# Building a Minibinder Against a YcgL Domain Protein

The target is YcgL domain-containing protein MSP8886_02758, from Gammaproteobacteria. The binder is a 77-residue minibinder made mostly of helices.

Target sequence: MKQHLIVEVFRSSKKDGMYLYVEKRVGLKEIPEDLMTRFGSGISAMTMLLTKESKLARANAESVIKDIKEKGFYLQLPPAKEDYLLDLYKTPTEAVY

Starting binder sequence: SEELEELTEEEMLRVNKIFARLLEKKLPRGEKDALFAELLADPRKRHYAKFQFALFPDPKDEKVAREFLRRARAAEQ

Co-folded model of the target and the binder:
């Protein structure tokens, strides 16, 4: 049997680069209250299908699916300071999200 | 923003496979161009792919990501 998860990705209203991945059917209902306070209201960015073969930034797709099933969410944090300094050497025309 | 209808599950699987294929090192230029064109022609696929490329700041994939995002911006005018 193939296993996949329909995931909704929310963008933080308070922190650029912070995203919550949740199962779409569940939404943000299982997010701890203190995390929701730091995350803000959340803005739906998209619905995506995740399988173990999916390519994700800075994470293994199987681990993300496991986190969502066990905890109700996967939290993607913004890049560390070292990554920010690396980004300063990128071209200024890079798209913003 | 202008949000279009969501992709079906079959369409999401197709785009996921295209995305993974575009990240491969030995991709013939003709195949790359055809896959880019498929993603860019449909605003729903374009939006889905833009999100995937924007979340993958891996240095080894940066060149293909920048190329797609630039072309997606041009397509949206």
């Amino acid at each position: 049997m193939k296993q996949h998860l329909i995931v909704e990705v929310f963008r933080s209203s308070k922190k650029d680069g912070m995203y919550l991945y949740v199962e779409k059917r569940v939404g943000l209902k299982e997010i701890p209250e203190d995390l929701m306070t730091r995350f803000g209201s959340g803005i739906s960015a998209m619905t995506m299908l995740l399988t173990k073969e999916s390519k994700l930034a800075r994470a293994n797709a199987e681990s993300v699916i496991k986190d969502i099933k066990e905890k109700g969410f996967y939290l993607q944090l913004p890049p560390a300071k070292e990554d920010y300094l690396l980004d300063l050497y990128k071209t200024p025309t890079e798209a913003v999200y | 923003s202008e949000e279009l209808e969501e992709l079906t599950e079959e369409e999401m699987l197709r785009v996921n496979k295209i995305f993974a294929r575009l990240l491969e090192k030995k991709l013939p230029r003709g195949e790359k161009d055809a896959l880019f064109a498929e993603l860019l022609a449909d605003p729903r696929k374009r939006h889905y792919a833009k999100f995937q490329f924007a979340l993958f700041p891996d240095p080894k994939d940066e060149k293909v990501a920048r190329e797609f995002l630039r072309r997606a911006r041009a397509a949206e005018q």

Every structure and ranking described here was computed; no binding was measured in the laboratory.

## The site on the target

The site combines a greasy strand surface (I6, V9, Y19, Y21 and A45 to L49) with a rim of loops carrying positive charge at K24, K55 and R58. A target helix containing Y84, L85 and L88 lies to one side.

In the starting design, helix 1 of the binder ran along the target's L49, with M12 and L13 packed there and N16 hydrogen-bonded to L49's backbone. Before that helix, the binder's E6 formed a salt bridge with the target's K24. On helix 3, the binder's F51 sat among the target's V9, Y19, A45, M46 and M48, while Y48 packed on M46 and M48. Just past this helix, the binder's F56 lay over the target's K55, L56 and A57.

## Helix 3 over the strands

The first variant carried Q52L, on helix 3. It ranked about the same as the starting design, which remained the incumbent. Q52 had no steady target contact, and L52 only grazed the target's M48. With so little contact either way, a small effect is unsurprising.

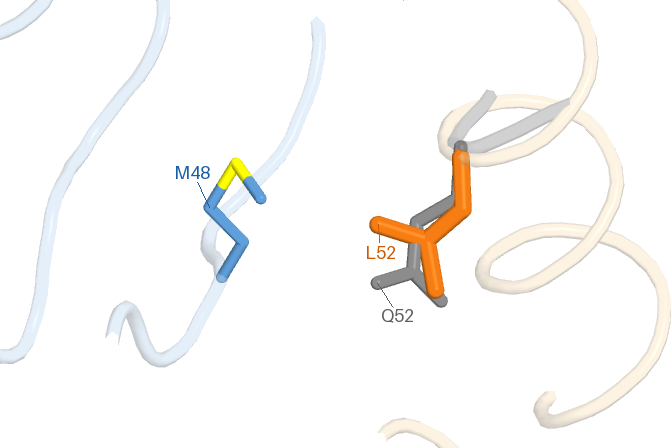
Q52L near the target's M48, with the old side chain in gray, the new one in orange and the target in blue. Each close-up shows one of several predicted models, with close polar atoms joined by dashes; the text counts only contacts that most of the models share.

Next came F51L with A54L, also on helix 3. The pair ranked worse, so neither edit was kept. F51 had filled a greasy pocket on the target, while A54 had no steady contact. Leucine is smaller than phenylalanine and lacks its ring, which may have cost packing, but the variant's pose was too uncertain to read and the two edits were not separated.

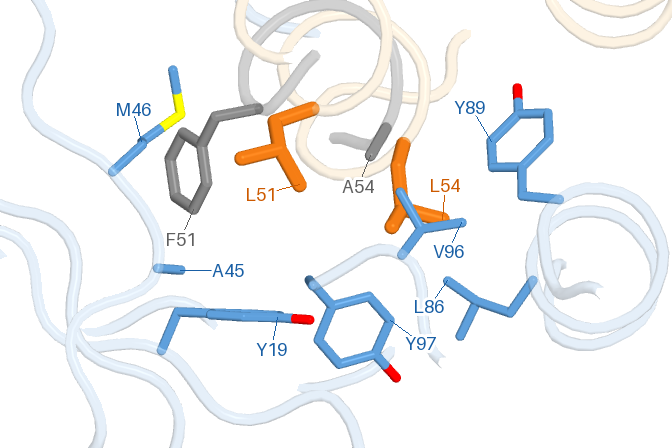
F51L and A54L, shown with target residues including Y19, A45, M46 and Y89.

## The loop after helix 3

Another variant combined A20I on helix 1, F56R and P57E in the loop, and R70K on helix 4. It ranked better and became the incumbent. I20 packed on the target's E53 and K55, where A20 had made only slight contact with K55. R56 kept packing on K55 and gained a hydrogen bond to the backbone of L56, and E57 packed on the target's P79. K70, like R70, touched nothing steadily. More contact in the loop may have helped, but the four edits arrived together and none can claim the credit.

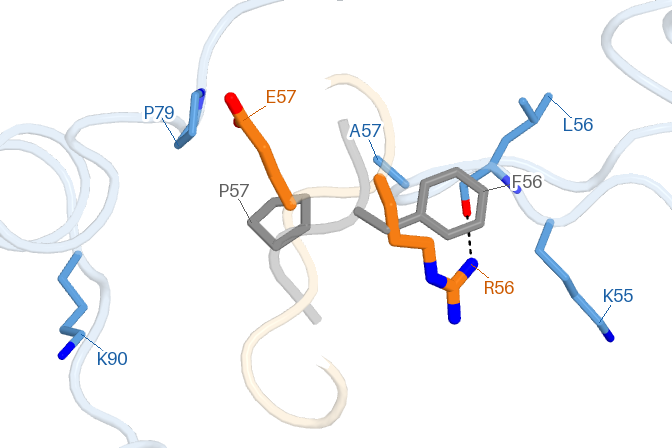
F56R and P57E beside the target's K55, L56, A57 and P79.

## Helix 1 along L49

N16K was tried alone on helix 1. It scored far below the incumbent and was dropped. N16's side chain had held a hydrogen bond to the backbone of the target's L49. Lysine is longer and charged, so it probably could not replace asparagine there, though the variant gave no reliable pose to confirm this.

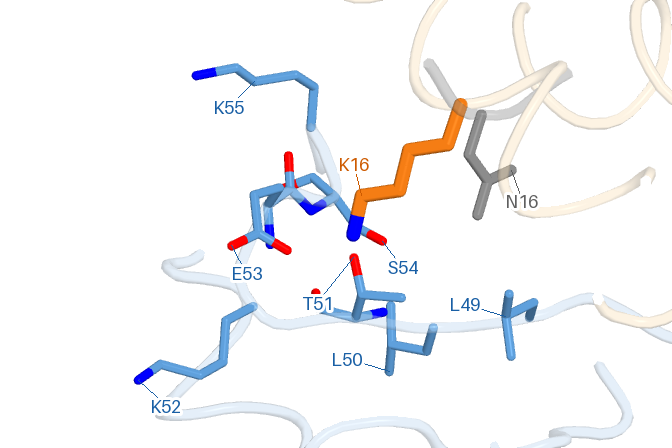
N16K laid onto the earlier pose, near the target's L49 and neighboring residues through K55.

The following variant changed E9S and M12Y on helix 1, and H47K and F51L on helix 3. It was predicted to bind far worse, and the incumbent stayed. E9 had packed on the target's I6 and L49, M12 on M48 and L49, H47 on M46, and F51 on V9, Y19, A45 and M46. Four contacting residues changed at once and the new pose was unreliable, so the loss cannot be assigned to any one of them.

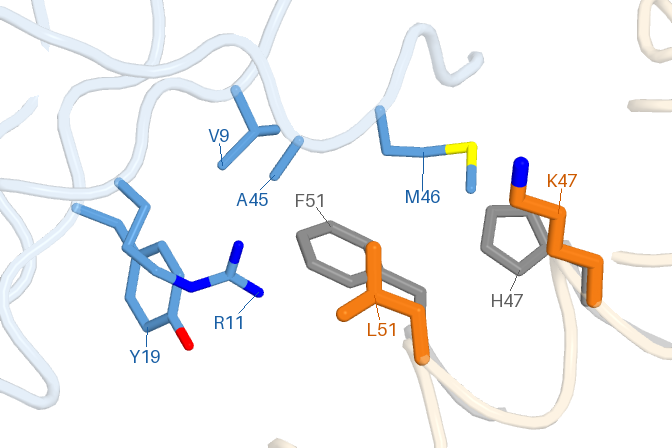
F51L and H47K laid onto the earlier pose, near the target's V9, Y19, A45 and M46.

## The end of helix 3, near Q76

L55Q was a single edit at the end of helix 3. It ranked better and was carried forward. L55 had packed on the target's Y19, Y21 and M48, with its backbone hydrogen-bonded to Q76. Q55 gave up that packing, and its side chain hydrogen-bonded to Q76 instead. A polar side chain probably suits this polar neighbor better, although the pose also shifted.

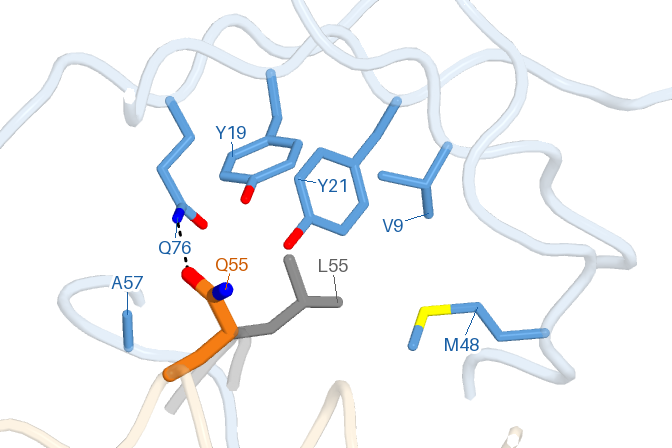
L55Q with the target's Q76, Y19, Y21 and M48.

## Helix 4 and its surroundings

E62R, on helix 4, was also tested alone. It ranked level with the incumbent, which was retained. Neither E62 nor R62 had a steady target contact, which fits the small effect of reversing the charge.

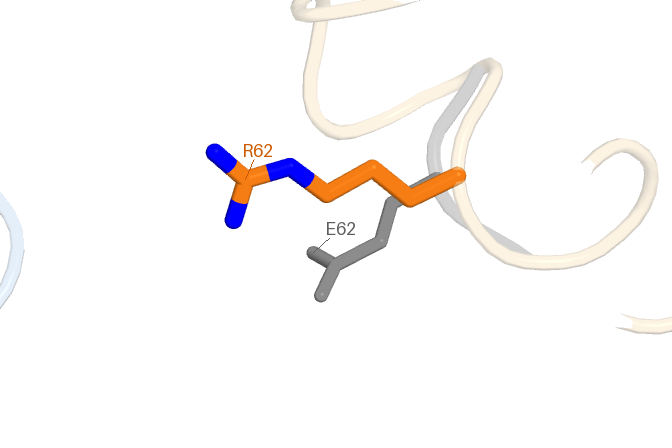
E62R on helix 4, with no target residue close enough to be drawn.

Q52L then returned, this time with V64I on helix 4. The pair was predicted to strengthen binding and became the new incumbent. The contacts do not explain why: L52 still only brushed the target's M48, and position 64 had no steady contact before or after. Q52L alone had made little difference in the starting design, but the background had since changed, so the gain belongs to the pair.

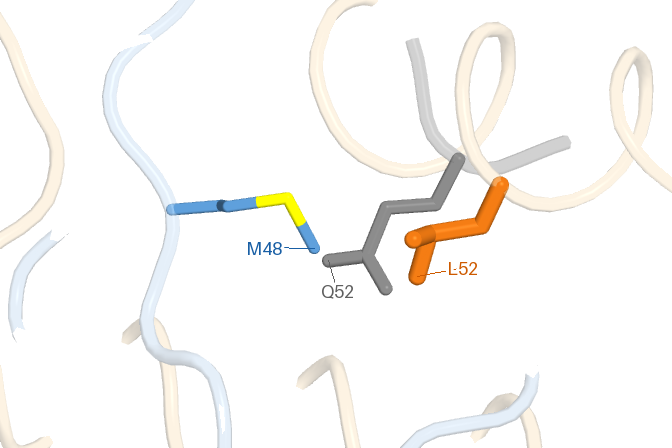
Q52L beside the target's M48.

## From E6 across to helix 4

One variant joined E6H before helix 1, E9D on helix 1, F51Y on helix 3 and L69K on helix 4. It ranked far worse and was set aside. E6 had paired its negative charge with the target's K24, E9 had hydrogen-bonded to H4, F51 had packed among greasy residues, and L69 had packed on L88. Any of these contacts may have suffered, but no dependable pose showed which.

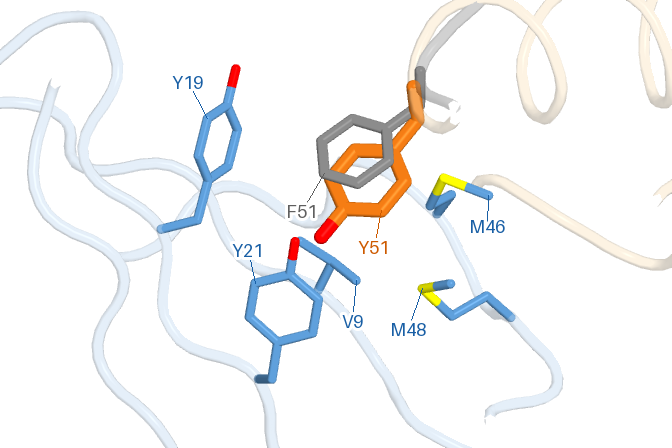
F51Y laid onto the earlier pose, near the target's V9, Y19, Y21, M46 and M48.

E6D, L52M, Q55E and R73L were then combined. This variant scored about level with the incumbent, which stayed in place. D6 kept the salt bridge with the target's K24 but lost E6's hydrogen bond to T47. E55 exchanged Q55's hydrogen bond with Q76 for a salt bridge with R58. M52 still made only light contact, and L73 lost R73's slight touches on D87, L88 and K90. Gains and losses may have balanced, so the result does not show that each edit is harmless.

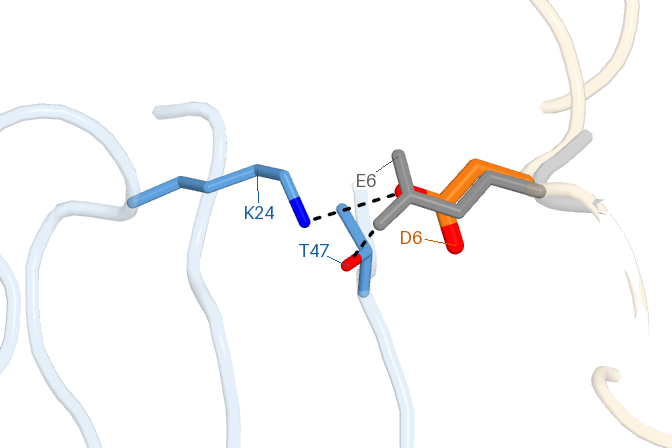
E6D with the target's K24 and T47.

Another set held L13I and N16Y on helix 1, E57Y in the loop and R66L on helix 4. It was predicted to bind far worse, leaving the incumbent unchanged. N16 had hydrogen-bonded to L49's backbone, and E57 had formed a salt bridge with the target's R58. L13 had packed on L49 and R66 on L88. Tyrosine at 57 has no negative charge to offer R58, but with an unclear pose and four edits, its share of the loss is unknown.

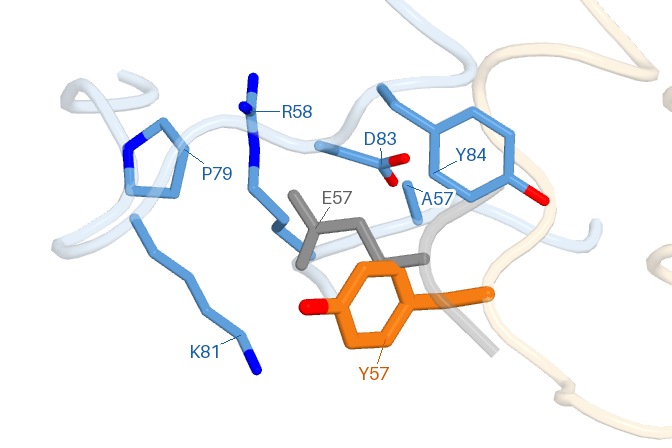
E57Y near the target's A57, R58, P79 and Y84.

H47N, Q55L, E57F and R66L formed the next variant. It too ranked far worse and was rejected, this time with a readable pose. N47 lost H47's hydrogen bond to the backbone of the target's A45. L55 packed on Y19 and Y21, with only its backbone bonded to Q76. F57 lost the salt bridge with R58 and packed on L85, as did L66. Added greasy contact evidently did not make up for what was lost, though the edits cannot be ranked against each other.

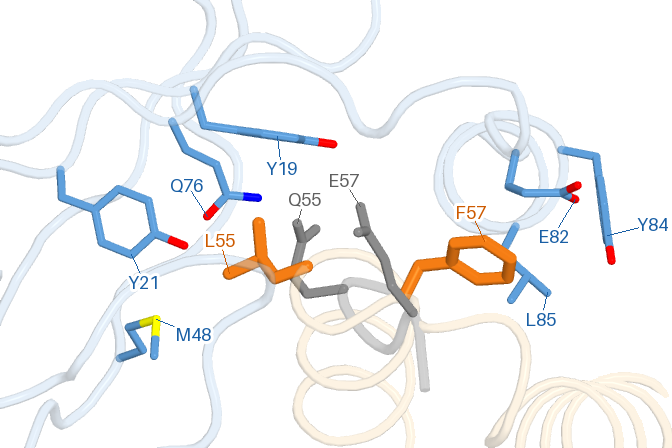
E57F and Q55L with the target's Q76, Y19, Y21 and L85.

## The outlying positions

A74K, near the end of helix 4, was made alone. It ranked about the same, so the incumbent held. Neither side chain at 74 had a steady target contact, consistent with a position that matters little.

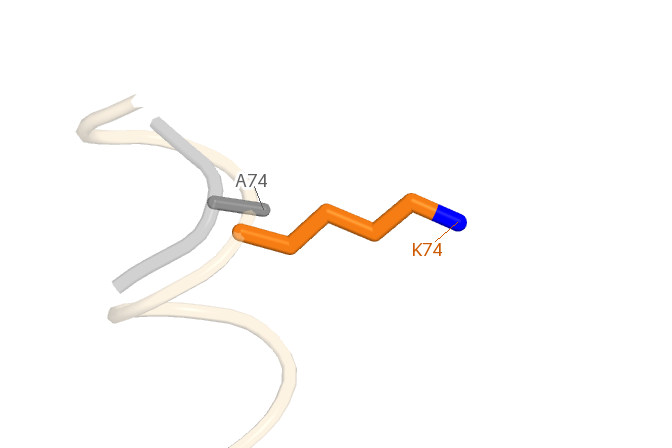
A74K on helix 4, with no target residue near enough to be drawn.

E24A, in the loop after helix 1, was paired with A75V on helix 4. The variant ranked worse and was not kept. Neither position touched the target steadily before or after. The binder's I20 and L23 did lose their packing on the target's K55, but why these edits would cause that is unclear.

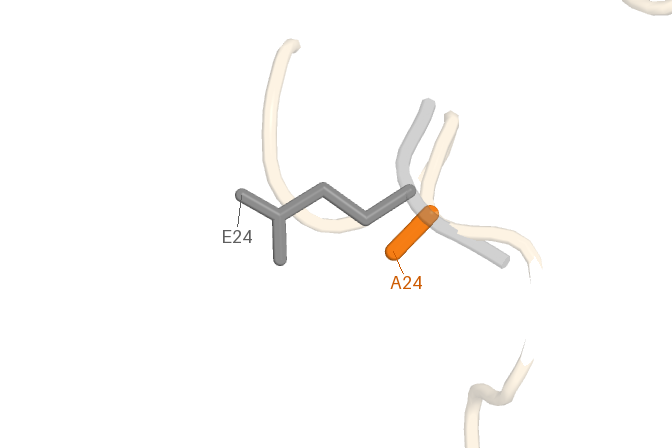
E24A in the binder's loop, with no target residue near enough to be drawn.

## Helix 1 and the K55 rim

L13E was a single edit on helix 1. It scored about the same as the incumbent, which remained. Both L13 and E13 packed on the target's L49, so this spot seems to tolerate a charged residue.

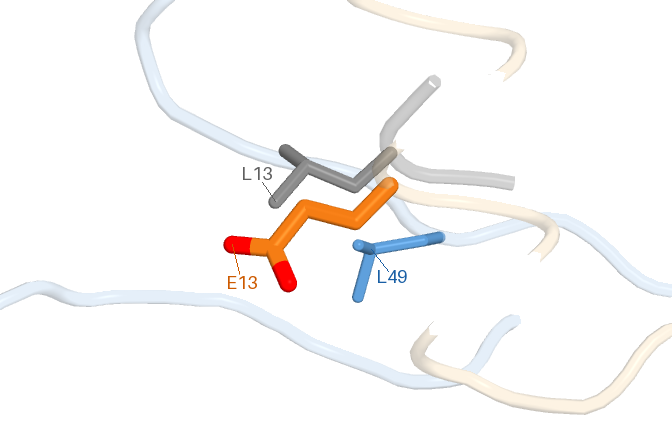
L13E beside the target's L49.

I20E, R56H, E62D and R73M were tried together. The result ranked far worse and was discarded. I20 had packed on the target's K55, whereas E20 only grazed E53 and S54; two negative charges near each other may be unfavorable. H56 still packed on K55 but lost R56's hydrogen bond to its backbone. D62 no longer packed on Y84, and M73 lost R73's light contacts. The combined loss cannot be divided among them.

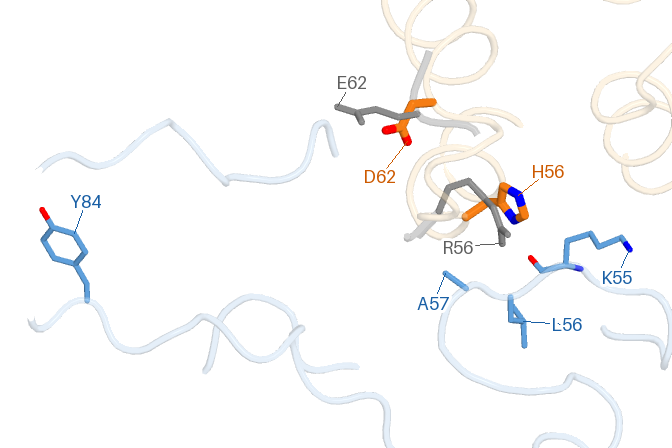
R56H and E62D near the target's K55, L56, A57 and Y84.

E6D came back alongside L13F, L52V and E62K. This variant was predicted to weaken binding greatly, and the incumbent stood. E6D had already appeared in a set that ranked level, and L13 had accepted glutamate, so neither position is an obvious culprit. E62 had packed on the target's Y84, but without a trustworthy pose the cause stays open.

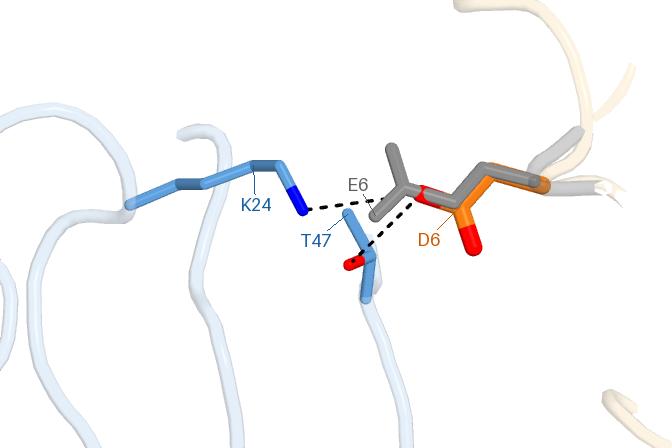
E6D with the target's K24 and T47.

## Back to Q55

Q55L, made alone, restored the starting residue at this position. It ranked far worse and was refused. Q55's side chain had hydrogen-bonded to the target's Q76, which leucine's side chain cannot do. The variant's own pose was unclear, but the result agrees with the earlier gain from L55Q.

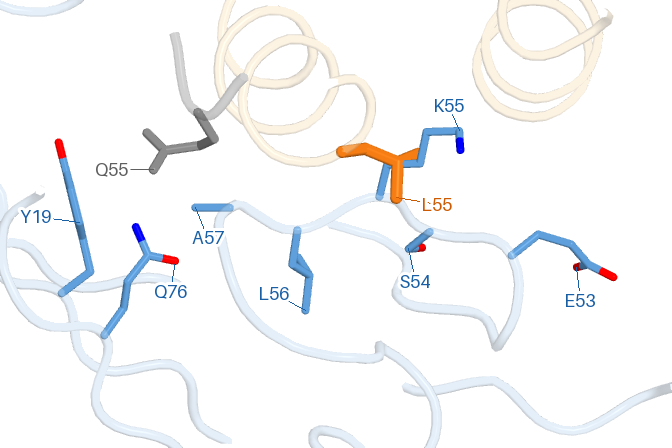
Q55L laid onto the earlier pose, near the target's Q76, Y19 and K55.

## The best design

The best design was the variant that added Q52L and V64I to the earlier gains. It differs from the start by A20I, Q52L, L55Q, F56R, P57E, V64I and R70K, and it ranked far better than the start.

Final binder sequence: SEELEELTEEEMLRVNKIFIRLLEKKLPRGEKDALFAELLADPRKRHYAKFLFAQREDPKDEKIAREFLKRARAAEQ

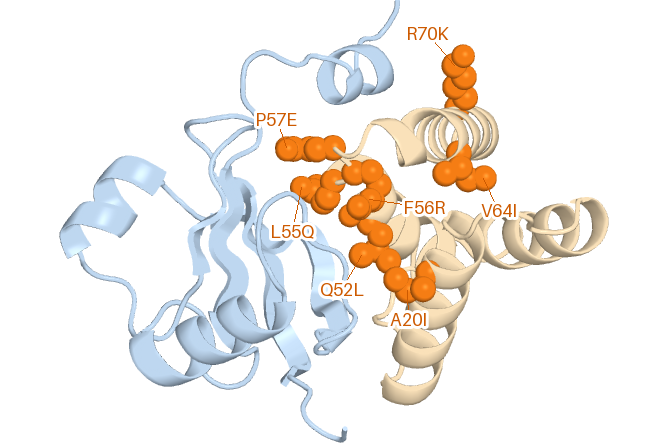
The whole complex, with the target in pale blue, the binder in pale orange and the side chains that differ from the start as orange spheres.

## What this target wants from a binder

The clearest lessons come from single edits. The predictions favor a polar side chain at binder position 55, facing the target's Q76: glutamine beat leucine in both directions. They also favor keeping asparagine at 16, where its side chain reaches L49's backbone; lysine alone was costly, and tyrosine appeared only in a losing set.

Other lessons are less certain because edits came together. Phenylalanine at 51 suits the greasy strands, and every set replacing it with leucine or tyrosine lost. A negative charge at 6 matches the target's K24, and glutamate at 57 matches R58. Near K55, isoleucine at 20 and arginine at 56 arrived in a winning set, while glutamate at 20 and histidine at 56 shared a losing one. H47 and R66 are also best left alone until tested singly.

Position 13 accepted glutamate, and position 74 accepted lysine, so both offer some freedom. Position 52 makes only light contact and tolerated glutamine, leucine and, within a mixed set, methionine. What to avoid, on these predictions, is trading a matched polar contact for extra grease, or changing several contacting residues at once.